Side-chain swaps in a minibinder against a PAS domain S-box protein

The target was a PAS domain S-box protein from Flavobacteriaceae bacterium HL-DH10.

Target sequence: MFQQDQEIFNILLETVSEGVIIADSHQRIMETNTSAETIFGYTKKEFLNKKLNYLTPSNYHTSHSLYLKKLIQIGKRRKLGKALDIFALKKNGTIFPIEVELNPFTIHNKTYVMVVFKDVSEKKRLKKT

Starting minibinder: MPELTEEQERRLRKLYIIYALAKVAYAKMVENGSDPKKVEAVRKLAEQLGEQIAEYLAEVAAQ

Folding the sequences together gives this model.
């Protein structure tokens, strides 16, 4: 009858100004916000059921997939991309730098990861001297 | 406590996902220096979601 939980969820997704992606324990994408869709150039429909490694440059798929699996397995919040450059791949083929935070959480023995990220292309360009 | 039905598990999963998102939103708004009134509203929402989860678990246990 009431879909207040879904309405609250949608509001919260759009409250975060960074990109948000929620994935399952097999790294399959379940949810995205508008910022994530704009940053990558995918619609929500195009995101769903893709794996997180699809968003990384192809020459780094194996190393990034293994690293992500290890970070998720540890189960701790992790922030990446500030000290060491981390890159992502847009639908149009553009490779761009990101800052990312991985937030794993477990519900009834099923593990999910909430990926919060921002495109730092402009920040890095402005630091050029 | 009896095992959860599929419907109860789906509802509980949805509530926990929303709760997790509210906590992340709060943390990001604090980091970004968002309007204190908006930050407090999200904090209260996270608290209310935690209470809803507890109430739902009690309701399920009373079946």
């Amino acid at each position: 009858m009431f879909q207040q939980d879904q309405e609250i969820f949608n509001i919260l997704l759009e409250t975060v100004s960074e990109g948000v992606i929620i994935a399952d324990s097999h790294q399959r994408i379940m949810e995205t916000n508008t910022s994530a869709e704009t940053i990558f150039g995918y619609t929500k429909k195009e995101f769903l059921n893709k794996k997180l490694n699809y968003l990384t440059p192809s020459n780094y798929h194996t190393s990034h997939s293994l690293y992500l699996k290890k970070l998720i397995q540890i189960g701790k919040r992790r922030k990446l991309g500030k000290a060491l450059d981390i890159f992502a791949l847009k639908k149009n083929g553009t490779i761009f730098p990101i800052e990312v935070e991985l937030n794993p959480f477990t519900i009834h023995n099923k593990t999910y990861v909430m990926v919060v990220f921002k495109d730092v292309s402009e920040k890095k360009r402005l630091k050029k001297t | 406590m009896p095992e959860l039905t599929e419907e109860q598990e789906r509802r509980l999963r949805k509530l926990y996902i929303i709760y997790a998102l509210a906590k992340v939103a709060y943390a990001k708004m604090v980091e970004n220096g968002s309007d204190p009134k908006k930050v407090e509203a999200v904090r209260k929402l996270a608290e209310q979601l935690g209470e809803q989860i507890a109430e739902y678990l009690a309701e399920v246990a009373a079946q």

All structures and binding effects described here were computed, not measured.

1. The first mutant combined I17Y and V24W. Predicted effect on affinity: strongly detrimental. In the binder's first helix, I17 had rested against the target's F9 and F105, and V24 against its N103 and M114. The mutant could not be placed on the target with confidence, so its contacts were unknown. One or both aromatic rings may have been too large for sites that had held compact side chains. The starting design remained the parent sequence, meaning the best design so far and the basis of the next mutant.

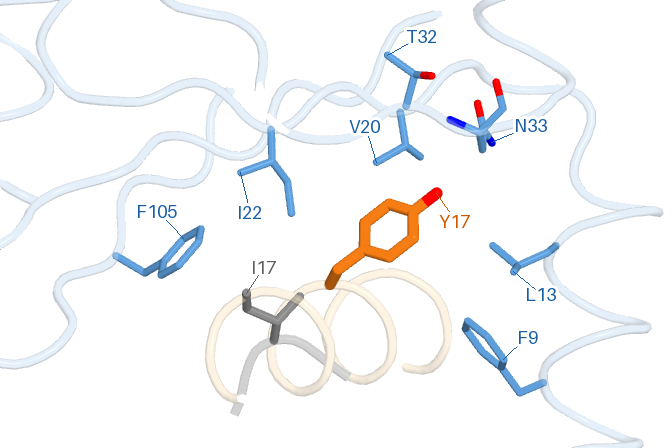
I17Y near target F9, I22 and F105, with the old side chain in gray, the new one in orange and the target's residues in blue. These views use one predicted model apiece and draw its polar contacts as dashes; the description keeps to bonds found in a majority of the models.

2. The L49Y mutant was expected to bind much more strongly than the parent sequence. L49, in the binder's second helix, had made no lasting contact with the target. Tyrosine reached a target helix, packing against D5 and I8 and hydrogen bonding to D5. It probably suited this spot because its ring could cover nonpolar surface while its hydroxyl met an acidic side chain. L49Y was carried forward.

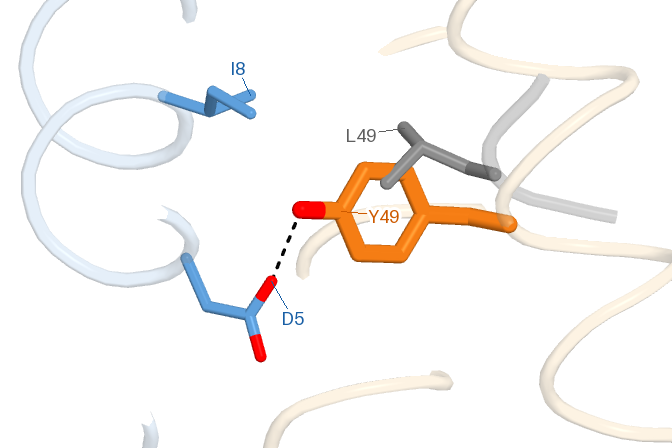
L49Y with target D5 and I8.

3. Next came R13F, Y16G and M29L, all in the first helix. Predicted verdict: an improved binder. F13 kept the arginine's contacts with target I107 and Y112 and added M30, a largely nonpolar patch that plausibly preferred a ring to a charge. G16 gave up the tyrosine's packing on target F105 and only grazed I107. At the far end of the helix, L29 retained target T15 and also reached V16, while binder N32 gained a hydrogen bond to target E18. No single swap could be credited, and all three entered the parent sequence.

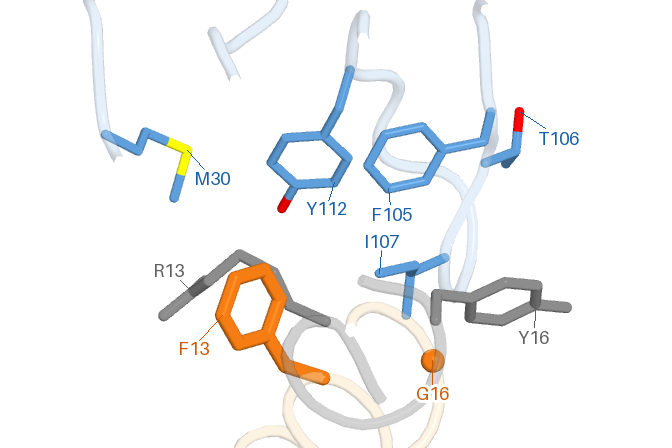
R13F and Y16G with target M30, F105, I107 and Y112.

4. For L29N with L45M, the predicted effect on affinity was detrimental. Binder L29 had packed against target T15 and V16, whereas asparagine offered only a hydrogen bond to the T15 backbone. In the second helix, M45 kept the leucine's contact with target L12 but lost I8. Both swaps thus gave up nonpolar packing, which the new hydrogen bond apparently did not repay. Neither was kept.

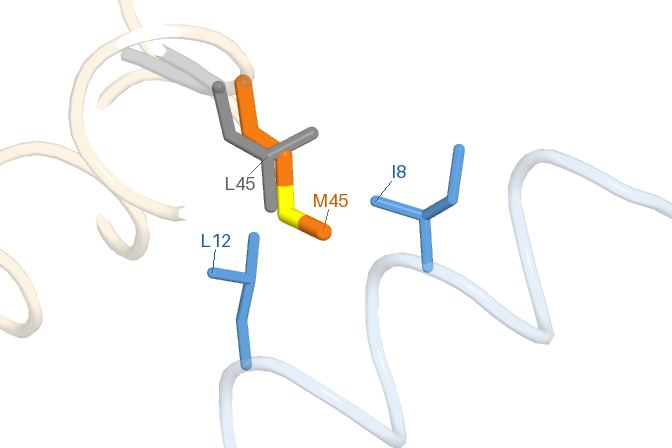
L45M with target I8 and L12.

5. The A20L mutant was expected to bind more weakly than the parent sequence. Binder A20 had sat against F105 on a target strand, and leucine touched M114 as well. Elsewhere, however, binder K14, K28 and L29 lost their packing on target D5, V16's neighboring strand residue V116, and V16 itself, respectively. The larger side chain may have nudged the helix out of its seat, so alanine stayed.

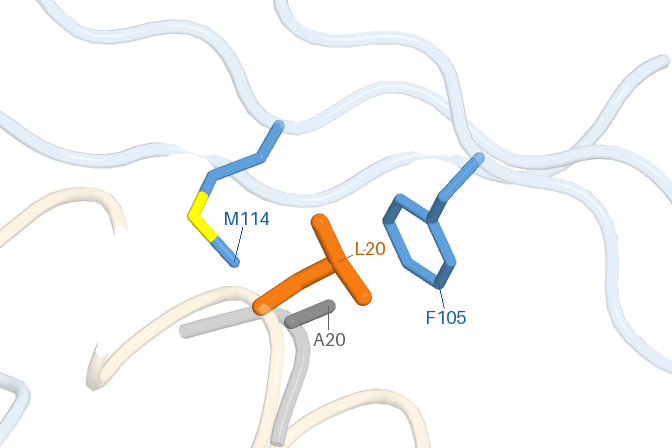
A20L with target F105 and M114.

6. This mutant carried G16W, L21W and A25W. Predicted verdict: a severely impaired binder. Binder G16 and A25 had only brushed target I107 and V16, but L21 had nestled among target F9, L12, L13 and M114. No reliable complex emerged with the tryptophans in place. Crowding was a reasonable guess, though it could not be pinned on any one position. The parent sequence was retained.

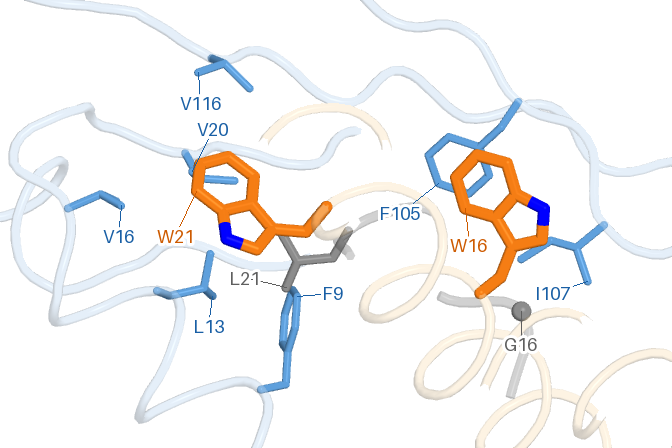
L21W and G16W with target F9, L13, V16, F105 and I107.

7. Predicted effect on affinity of A25Y, A27F and K28R together: strongly detrimental. The binder's two alanines had scarcely reached target V16 and R77; now Y25 packed against target T15 and F27 against R77. R28 kept the lysine's salt bridge to target E101 and added one to E18, but lost V116 and came near the positively charged K79. Further along the binder, L21 lost target F9 and F13 lost I107. The added bulk seemed to win contacts at one end by disturbing established ones, and the swaps were dropped.

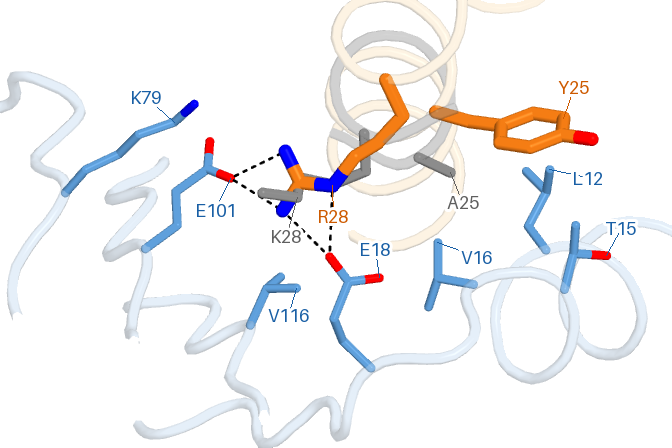
K28R and A25Y with target T15, V16, E18, K79, E101 and V116.

8. The mutant with M1T, I18R and L21V was expected to bind far more weakly than the parent sequence. At the binder's tip, T1 lost the methionine's faint contact with target H108. Binder I18 had packed against target D5 and F9; arginine kept F9 and hydrogen bonded to Q6. V21 still touched target F9, L12 and L13 but fell short of M114, and binder R11 lost its salt bridge to target D5. A charge beside the nonpolar core and a shorter side chain within it could each have hurt. None of the swaps was adopted.

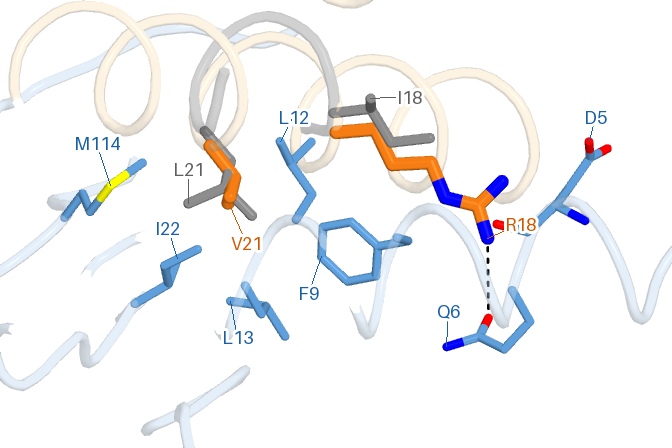
L21V and I18R with target D5, Q6, F9, L12, L13 and M114.

9. L21I was tried alone. Predicted verdict: an equivalent binder. Like leucine, isoleucine packed against target F9, L12, L13 and M114, suggesting that this site accepted either shape at the same size. Hydrogen bonds from binder N32 to target E18 and from binder K38 to the target's T15 backbone disappeared without evident cost. The parent sequence kept L21.

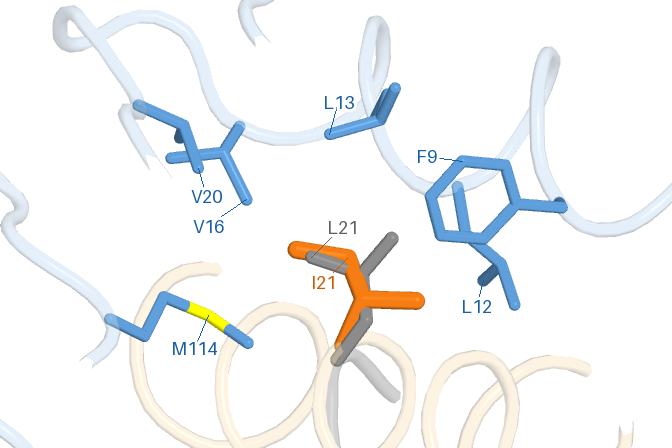
L21I with target F9, L12, L13 and M114.

10. For L29R with K38L, the predicted effect on affinity was strongly detrimental. Arginine barely reached target T15, where binder L29 had packed against both T15 and V16. In the second helix, K38 had lain against target T15 and hydrogen bonded to its backbone, whereas leucine made no stable contact. Together the swaps probably loosened the binder's hold on this end of the target helix, and both were discarded.

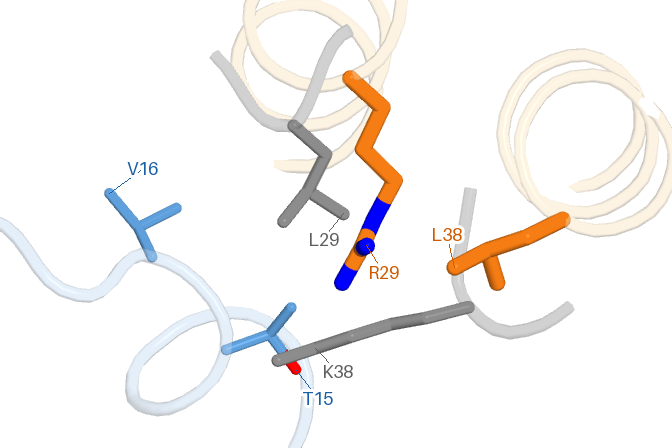
L29R and K38L with target T15 and V16.

11. The L4S and A25R mutant was expected to bind far more weakly than the parent sequence. L4, in the binder's opening loop, had leaned on target H108, and A25 had sat just within reach of target V16. The mutant's position on the target was too uncertain to assign contacts. As in mutants 6 and 7, a large residue had replaced A25, which hinted at limited room there, but the loss of L4 could also have mattered. The parent sequence stood.

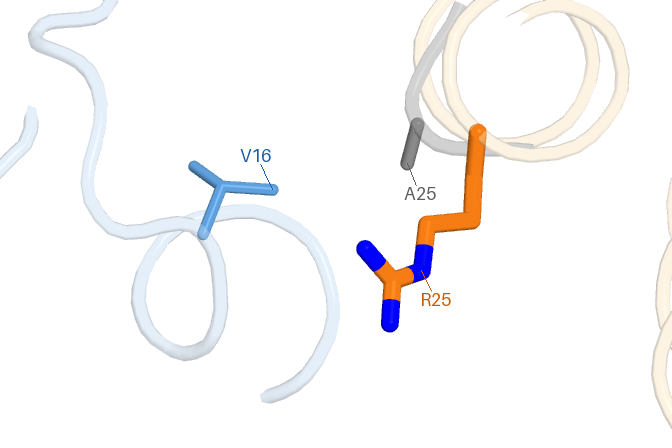
A25R with target V16.

12. E9V was paired with F13M. Predicted verdict: an equivalent binder. Binder E9 had had no steady partner, and valine only skimmed target H108. M13 kept the phenylalanine's contact with target Y112 but lost M30 and I107. The contacts did not explain why this cost so little, although the result suggested that position 13 need not be aromatic. Neither swap was carried forward.

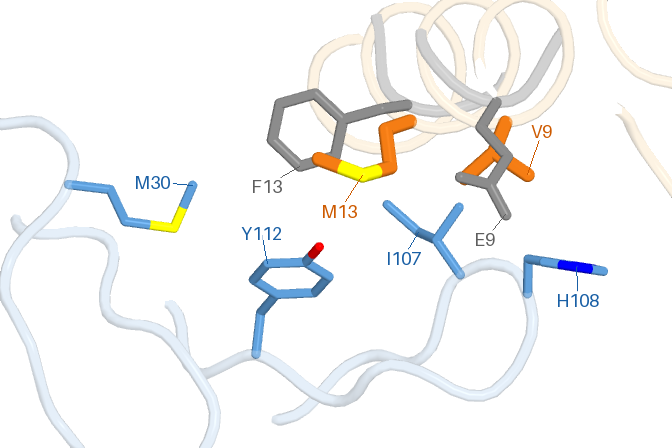
F13M and E9V with target M30, I107, H108 and Y112.

13. Predicted effect on affinity of R11V with L45M: detrimental. Binder R11 had packed against target F2 and formed a salt bridge with D5, and the short, uncharged valine did neither. M45 again held target L12 but not I8. Losing the salt bridge was a plausible cause, yet L45M had also been present in mutant 4, so the two swaps' effects could not be separated. R11 and L45 stayed.

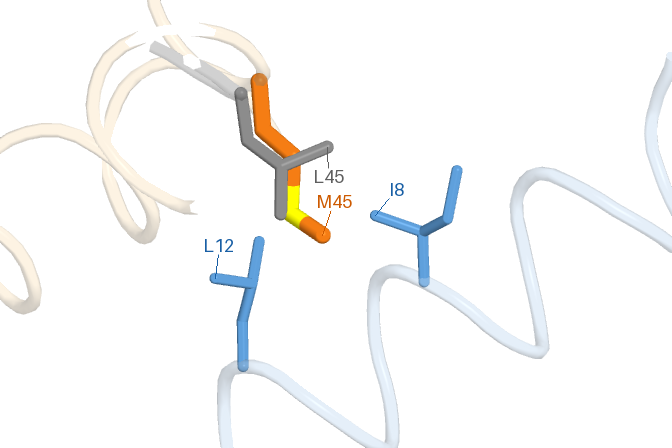
L45M with target I8 and L12.

14. The L21F mutant was expected to bind more weakly than the parent sequence. Phenylalanine kept the leucine's contacts with target F9, L12, L13 and M114 and extended to V20, but neighboring binder A22 came away from target L12. Given that isoleucine had been tolerated, the ring was probably a little too bulky or rigid for the site. Touching more of the target had not meant fitting it better, and the swap was set aside.

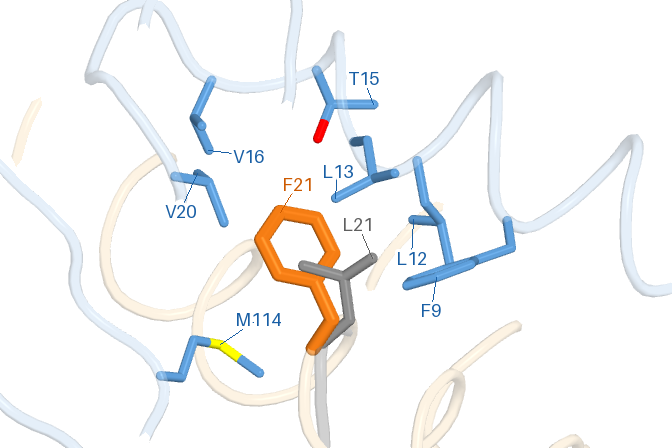
L21F with target F9, L12, L13, V20 and M114.

15. This mutant combined I17L and I29 in place of leucine (L29I). Predicted verdict: an equivalent binder. Binder I17 had been packing against target F9 and I22, and leucine added F105. I29 kept target T15 but let go of V16. Both swaps preserved size and nonpolar character, so they may each have mattered little, or a gain may have offset a loss. The parent sequence was unchanged.

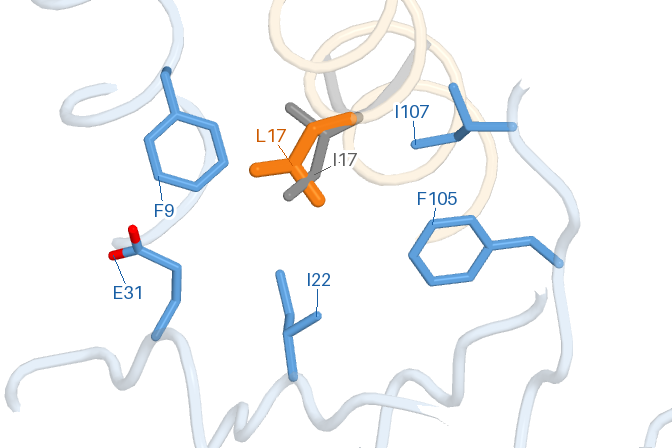
I17L with target F9, I22 and F105.

16. For K28Y with Y49R, the predicted effect on affinity was strongly detrimental. Binder K28 had formed a salt bridge with target E101 and packed against V116; tyrosine instead lay against V16 and E18 and hydrogen bonded to S17. R49 formed a salt bridge with target D5 but lost the tyrosine's packing on D5 and I8. Meanwhile, binder R11 lost its own bridge to D5, perhaps because the arginines competed for it. The new contacts apparently could not replace the old, and neither swap was kept.

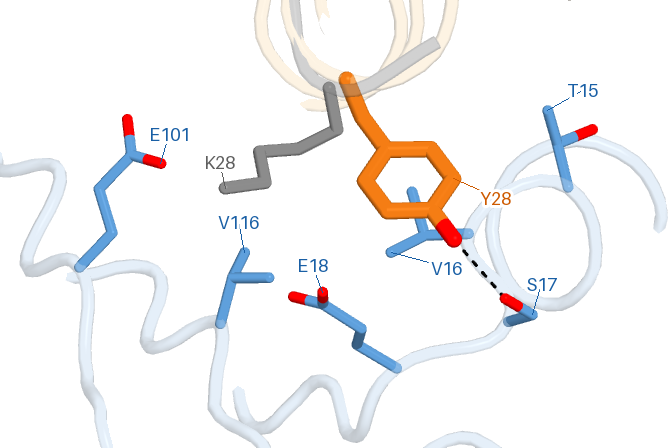
K28Y with target V16, S17, E18, E101 and V116.

17. The mutant with L21Y, V24M and Y49M was expected to bind far more weakly than the parent sequence. It yielded no trustworthy bound structure. The swaps had removed binder L21 from the site lined by target F9, L12, L13 and M114, binder V24 from target N103 and M114, and binder Y49 from target D5 and I8. The single swaps in mutants 2 and 14 made the loss of Y49 and a ring at position 21 likely suspects, while the role of V24M remained unclear. The parent sequence was retained.

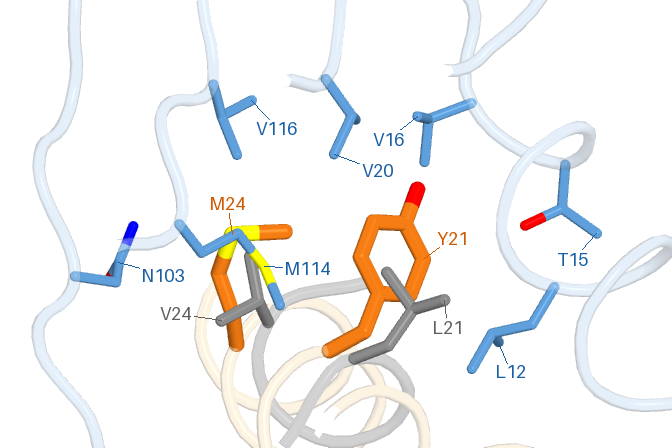
L21Y and V24M with target L12, V20, N103, M114 and V116.

18. L4M was paired with K14E. Predicted verdict: an improved binder. Binder M4 packed against target H108 as leucine had, and binder L12 joined it there. Binder K14 had packed against target D5 and hydrogen bonded to Q6; glutamate instead lay against target M1 and hydrogen bonded to its backbone. A carboxylate is a good acceptor for backbone NH groups, which may have helped, but neither swap was tested alone. Both were carried forward.

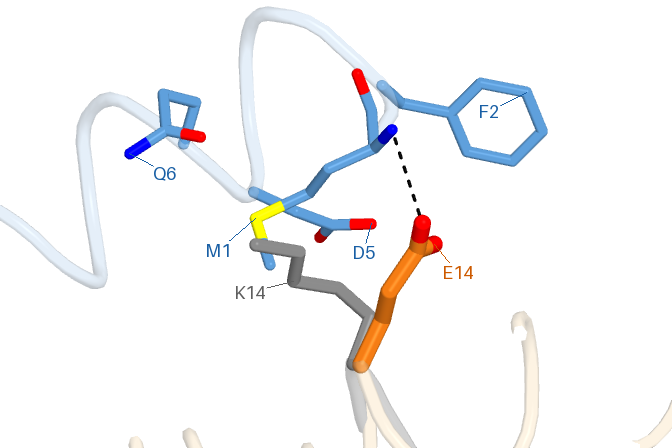
K14E with target M1, F2, D5 and Q6.

Mutant 18 was the best design overall, with a confidently modelled interface and much stronger predicted binding than the starting design. It carried L4M, R13F, K14E, Y16G, M29L and L49Y.

Final minibinder: MPEMTEEQERRLFELGIIYALAKVAYAKLVENGSDPKKVEAVRKLAEQYGEQIAEYLAEVAAQ

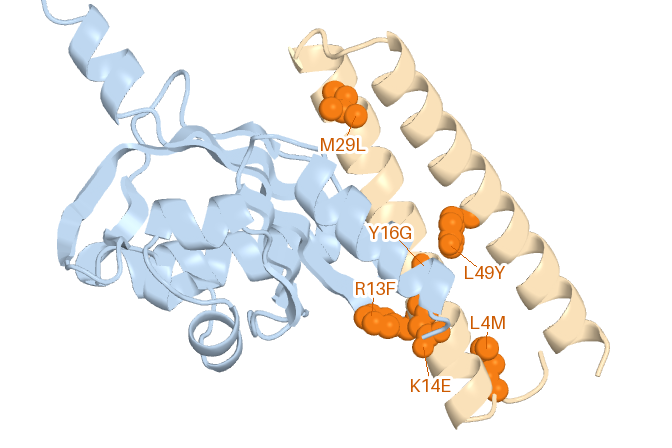
The whole final complex, with the target in pale blue, the binder in pale orange and the side chains that differ from the start as orange spheres.

For this target, the predictions favored a closely fitted nonpolar face on the binder's first helix. At its center, position 21 suited leucine or isoleucine against target F9, L12, L13 and M114. Around it, the best design kept aliphatic residues at 17, 18 and 24 and alanine at 20, 22 and 25. Nonpolar side chains also did well at 13, beside target Y112, and at 29, beside target T15 and V16. On the second helix, the clearest single gain came from tyrosine at 49 against target D5 and I8, with leucine retained nearby at 45.

Around the edges, the favored designs kept binder R11 paired with target D5, binder K28 with target E101 and binder K38 with target T15, although none was tested alone. Methionine at 4 and glutamate at 14 were favored as a pair.

The predictions argued most directly against leucine at 20 and phenylalanine at 21. With less certainty, because the swaps came in combination, they also disfavored large residues at 24 and 25, polar or charged residues at 18 and 29, and methionine at 45. Added bulk paid off where the binder had not yet reached the target, at position 49, and tended to carry a predicted cost where the two were already close.